The site on this target, a DUF4440 domain-containing protein from Bacteroidota, poses a problem of polar chemistry. Its strands and loops present serines, threonines, several basic side chains and only a little hydrophobic surface. A binder that strips water from such groups has to replace the hydrogen bonds that water supplied.

Target: MKRTFLFLMLCGCSLVMRAQTADEKAVAAAVETLRKAMVDADKAGLEKITADALSYGHSSGKVENKAAFVEAIVTGKSDFKSIELADQTITISENLALVRHKLTGETNNDGQPGTVNLGVLLVWQKQKGQWKLIGRQAFKL

Starting nanobody: QLQLVESGGGLVQAGGSMRLSCAASRNIDIYEMGWHRQAPGKQRELVAKIDDRGTDYADSVKGRFTISRDNTKNTVYLQMNSLKVEDTAVYYCAALTADYDTYYWGQGTQVTVSS

All structures and outcomes here are computed predictions, not experimental measurements. Numbering runs sequentially along each chain and follows no antibody scheme.

At the start, the nanobody works mainly through CDR3. Its Y100 and D101 lie against target H58, residues 102 to 105 run beside target N109 to T115, and its L96 and CDR1 residue E32 meet target K140. Each candidate mutates the working design, meaning the best nanobody so far, and is compared with it.

## Candidate 1

The CDR3 mutations Y100K, D101I and Y104I give a far poorer predicted binder. They remove the rings lying on target K77 and P113, along with the carboxylate that hydrogen-bonds to target S59. No reliable pose emerges, and the three losses cannot be separated.

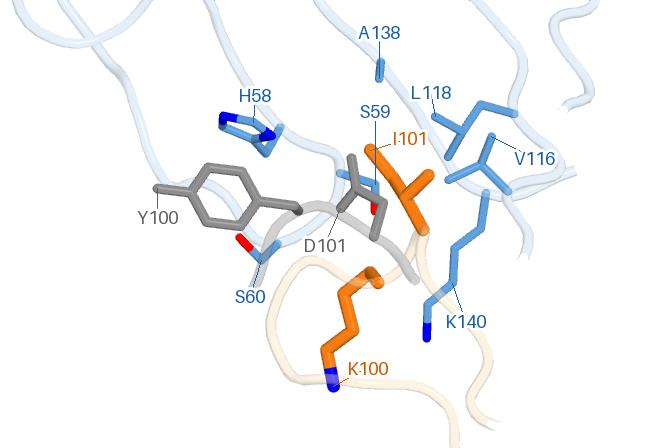
Y100K and D101I are overlaid on the earlier pose near target H58, S59 and L118, with old side chains gray, new ones orange and target residues blue. Dashes in these pictures mark polar contacts in a single prediction; the text follows the consensus of the predictions, so the two can differ.

## Candidate 2

With Y100Q, Y103H and Y104Q, predicted binding is greatly reduced. Glutamine can hydrogen-bond but lacks the flat face that Y100 and Y104 rest on the target. Lost packing is a plausible cause, although the new pose is too uncertain to confirm it.

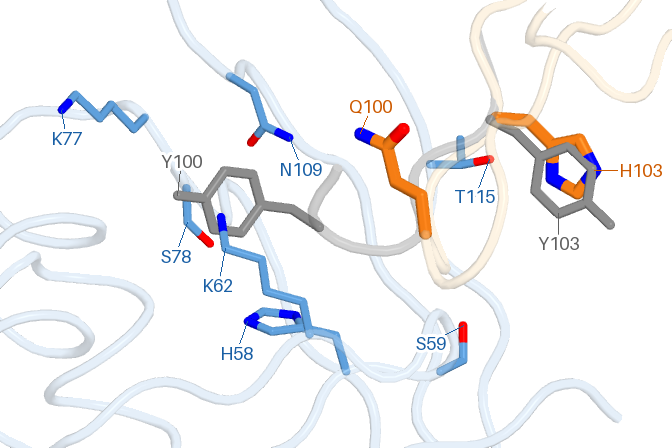
Y100Q and Y103H are overlaid on the earlier pose near target K62, K77 and T115.

## Candidate 3

The predicted effect of Y100F, T102A and Y103F is negative. F100 preserves the ring packing and F103 the backbone pairing with target T115. Removing the hydroxyls at 100 and 102, however, costs hydrogen bonds to target K62 and N109, and A102 only grazes the surface, which may explain the decline.

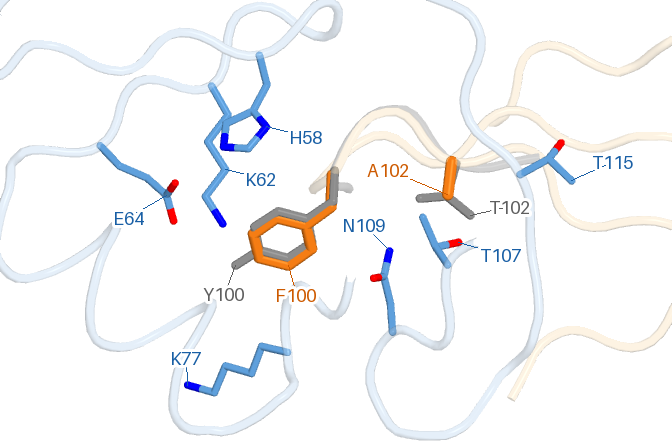
Y100F and T102A appear with target K62, T107 and N109.

## Candidate 4

R53G in CDR2 and A98E in CDR3 make a better predicted binder, which becomes the working design. Position 53 has no stable target contact before or after, and position 98 loses its faint touch on target S60. The contacts do not explain the gain.

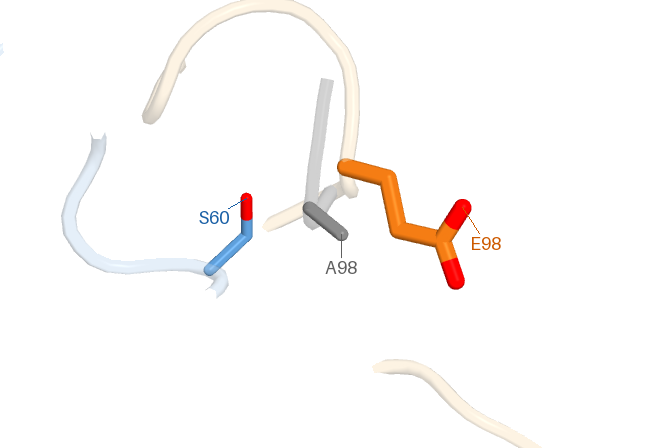
A98E is shown near target S60.

## Candidate 5

With L96Y, E98G and D99N, the modelled interface improves, and all three are carried forward. Y96 still lies against target K140 and adds a hydrogen bond to target S59. The G98 backbone pairs with that of target S59 and S60, perhaps because glycine allows a close approach. Where D99 only brushed target N109, N99 bonds to target H58 and S60 and rests on K62. Binder D101 also gains a salt bridge to target R136. The credit belongs to the set.

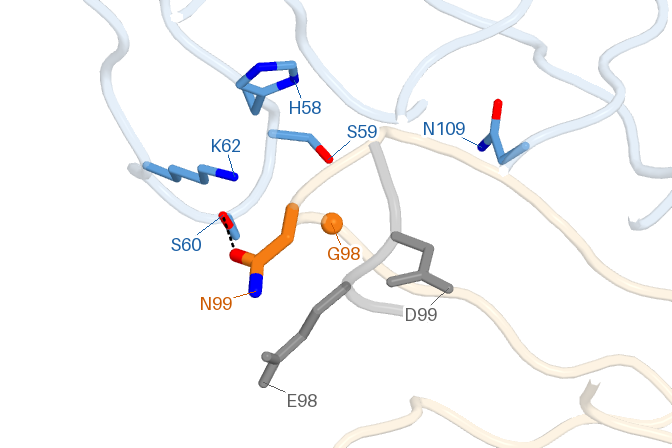
E98G and D99N appear beside target H58, S59, S60 and K62.

## Candidate 6

The reversion Y96L has a strongly negative predicted effect. Leucine still contacts target K140 but cannot hydrogen-bond to S59, and binder G98 and N99 lose some of their backbone bonds. This single mutation suggests that the tyrosine helps seat the neighbouring loop.

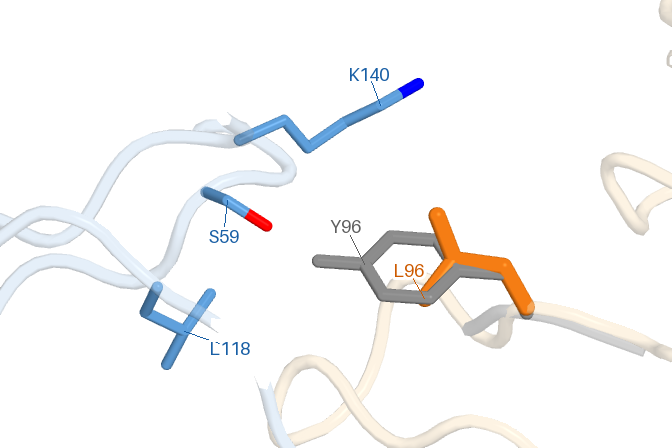
Y96L is shown with target S59, L118 and K140.

## Candidate 7

T97D improves predicted binding and joins the working design. Neither residue makes a lasting target contact. Target K62 does change partners, from binder Y100 to the backbone of binder N99, so the aspartate may act indirectly, through loop shape or attraction to a basic site.

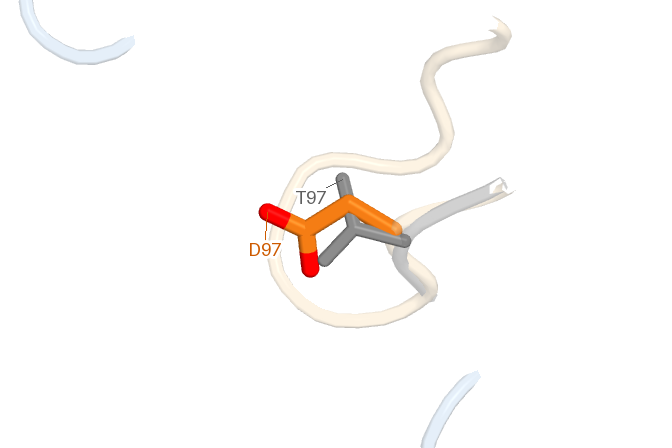
T97D is shown with no target residue close enough to draw.

## Candidate 8

D101L with Y103L yields a far poorer predicted binder, with no dependable pose. D101 hydrogen-bonds to target H58 and S59 and pairs its charge with R136, none of which a leucine side chain can do. Since Y103 binds through its backbone, D101L is the likelier cause, though it is not tested alone.

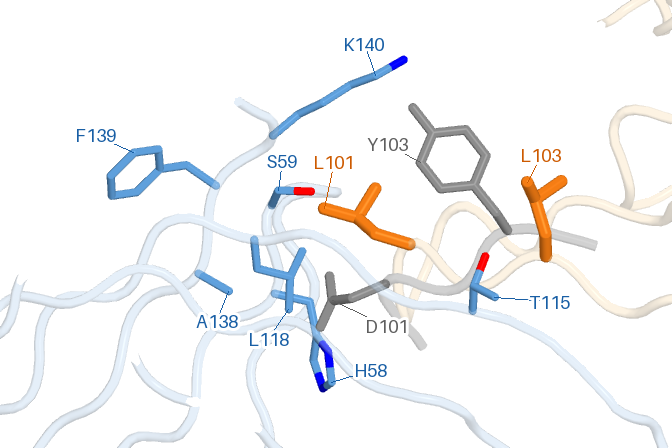
D101L and Y103L appear with target H58, S59, T115 and L118.

## Candidate 9

G98K and Y103S reduce predicted binding. S103 keeps the backbone pairing with target T115, while K98 leans on target S60 and retains only part of glycine's hydrogen bonding. A long cation may suit this basic site poorly, but the missing ring at 103 could also matter.

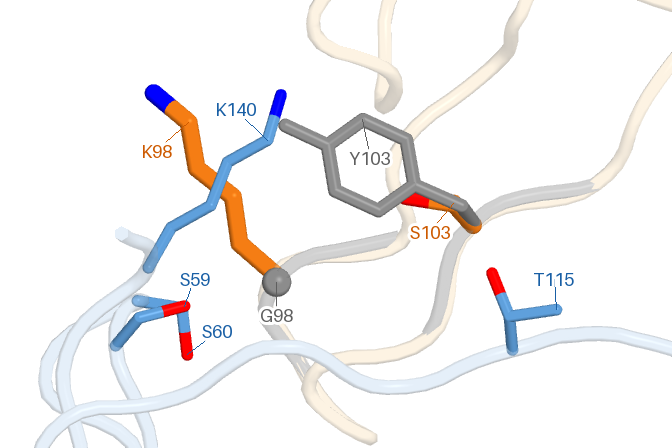
G98K and Y103S are shown with target S59, S60 and T115.

## Candidate 10

After G98A and N99D, predicted binding is essentially unchanged, so the working design stays. A98 preserves the backbone bonds to target S59 and S60, and D99 reproduces asparagine's contacts with target H58, S60 and K62. A methyl at 98 and a similarly shaped polar group at 99 appear to fit.

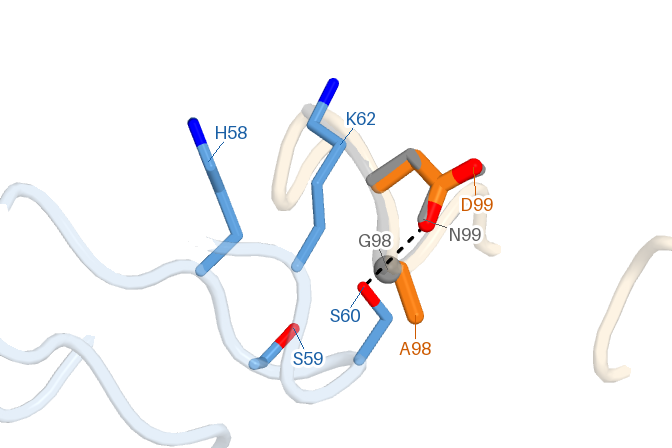
G98A and N99D appear beside target H58, S59, S60 and K62.

## Candidate 11

With Y96L, G98R and Y103E, the modelled interface deteriorates sharply. Positions 96 and 98 lose their hydrogen bonds to target S59 and S60, while E103 still pairs with target T115. Y96L is very costly on its own, so the contribution of the new charges is unclear.

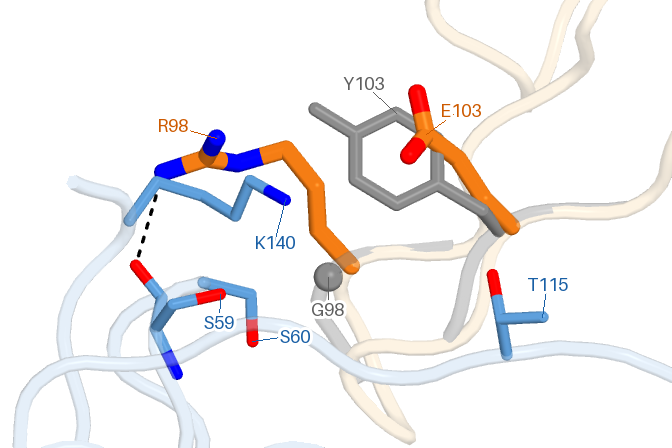
G98R and Y103E are shown with target S60, T115 and K140.

## Candidate 12

Y96W gives a poorer predicted binder. The larger ring reaches target L118 as well as K140 but gives up the hydrogen bond to S59. The penalty is milder than with leucine, suggesting that aromatic bulk supplies part of what tyrosine offers.

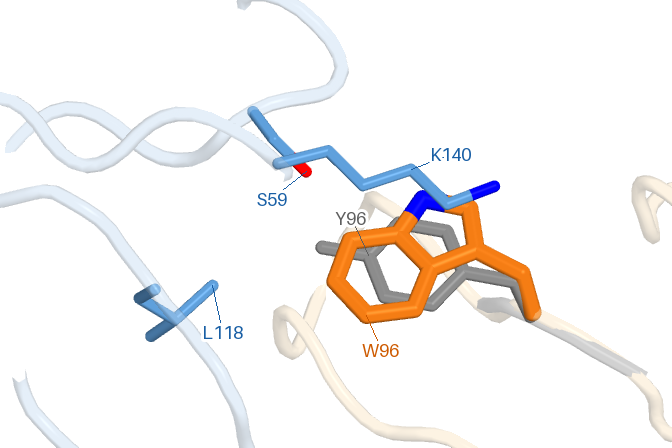
Y96W appears among target S59, L118 and K140.

## Candidate 13

For G98L, the predicted effect is negative. Leucine rests on target S60, but its backbone no longer bonds to S59, and binder N99 loses its hold on target S60 and K62. A branched side chain seems to crowd this closely fitted stretch.

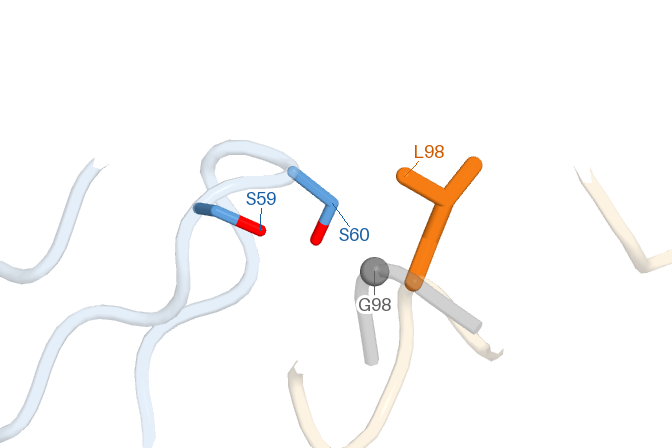
G98L is shown beside target S59 and S60.

## Candidate 14

G98Y and Y104K greatly reduce predicted binding and leave the pose uncertain. One puts a ring where glycine approaches the target serines. The other removes a tyrosine that covers target Q112, P113 and G114 and bonds to N109. Either could be responsible.

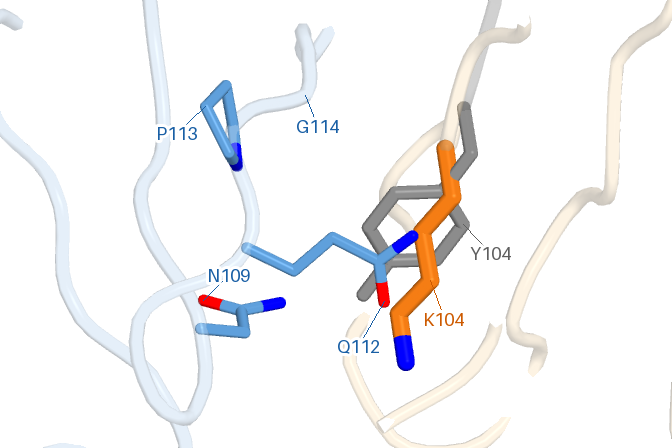
Y104K appears with target N109, Q112, P113 and G114.

## Candidate 15

Y96R with N99L makes a much poorer predicted binder. R96 still bonds to target S59 but brings a positive charge close to target K140. L99 merely skims target H58, S60 and K62, where asparagine made hydrogen bonds. Repulsion and lost polar contacts probably both contribute.

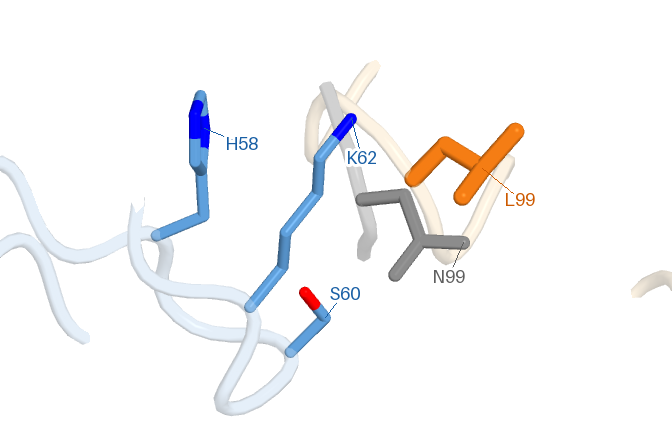
N99L is shown near target H58, S60 and K62.

## Candidate 16

Under Y96L, G98E and N99D, the modelled interface deteriorates. Positions 96 and 98 stop bonding to target S59, while D99 keeps most of asparagine's contacts. The decline is smaller than for Y96L alone, possibly because E98 forms a salt bridge with target K140.

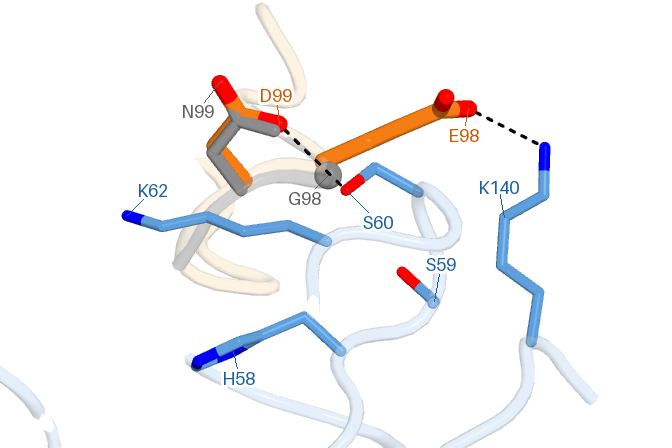
G98E and N99D appear with target S60, K62 and K140.

## Candidate 17

The predicted effect of Y96R and Y103F is strongly negative. F103 maintains the backbone bond to target T115. R96 again sits near the like charge of target K140, this time without bonding to S59, and binder G98 loses backbone bonds. These changes point toward the arginine.

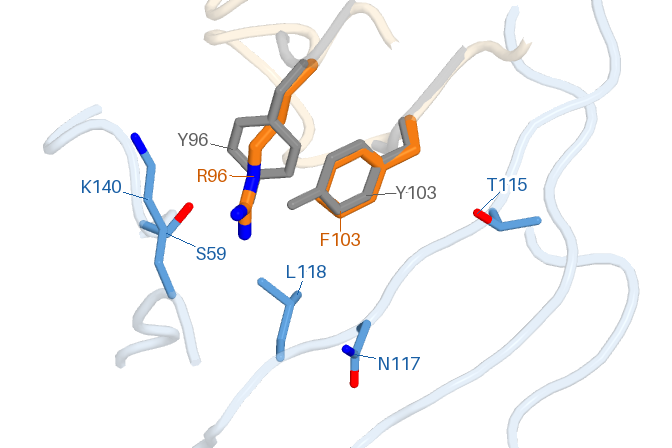
Y96R and Y103F are shown with target S59, T115 and K140.

## Candidate 18

With G98K, N99I and Y100R, predicted binding is greatly reduced. K98 loses the bond to target S59, and I99 keeps only its backbone link to target H58. R100 finds a salt bridge with target E64 but gives up tyrosine's packing on S78 and approaches the positive K62. The new ion pair apparently cannot offset these costs.

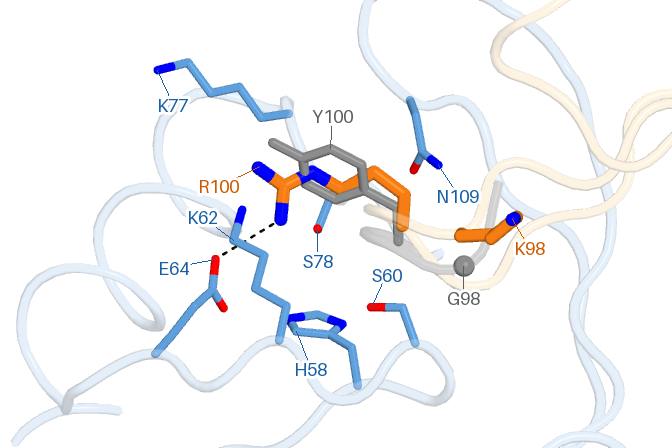
Y100R and G98K appear with target S60, K62, E64 and K77.

## What the target asks of a binder

The best design overall is candidate 7, a far better predicted binder than the start. It carries R53G, L96Y, T97D, A98G and D99N.

Final nanobody: QLQLVESGGGLVQAGGSMRLSCAASRNIDIYEMGWHRQAPGKQRELVAKIDDGGTDYADSVKGRFTISRDNTKNTVYLQMNSLKVEDTAVYYCAAYDGNYDTYYWGQGTQVTVSS

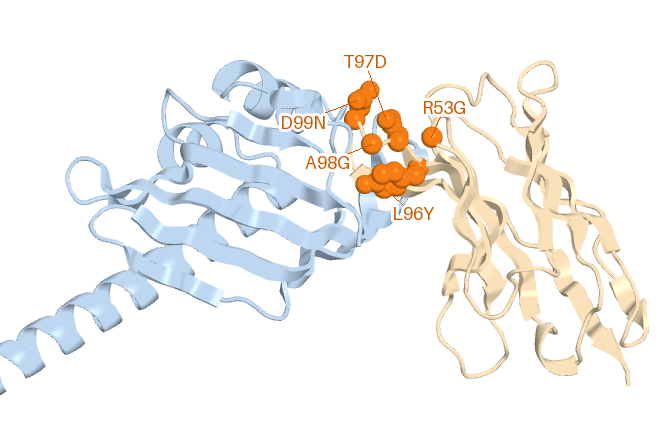
The final complex shows the target in pale blue and the binder in pale orange, with side chains that differ from the start as orange spheres.

The predictions favor a CDR3 that hydrogen-bonds closely to target H58, S59, S60 and K62. The clearest preference is tyrosine at binder position 96, with its ring on target K140 and its hydroxyl toward S59. Alongside it, they favor glycine or alanine at 98, asparagine or aspartate at 99, and aspartate at 97 despite its lack of direct contact.

Evidence from combined mutations is less certain, but supports keeping binder D101 facing target H58, S59 and R136, T102 near target N109, and the tyrosines at 100 and 104 for packing. Binder position 103 holds target T115 through its backbone, and its side-chain preference is unresolved.

The models disfavor bulk at 98 once the loop is seated against the serines, aliphatic replacements at 96, 99 or 101, and added positive charge beside target K62 or K140.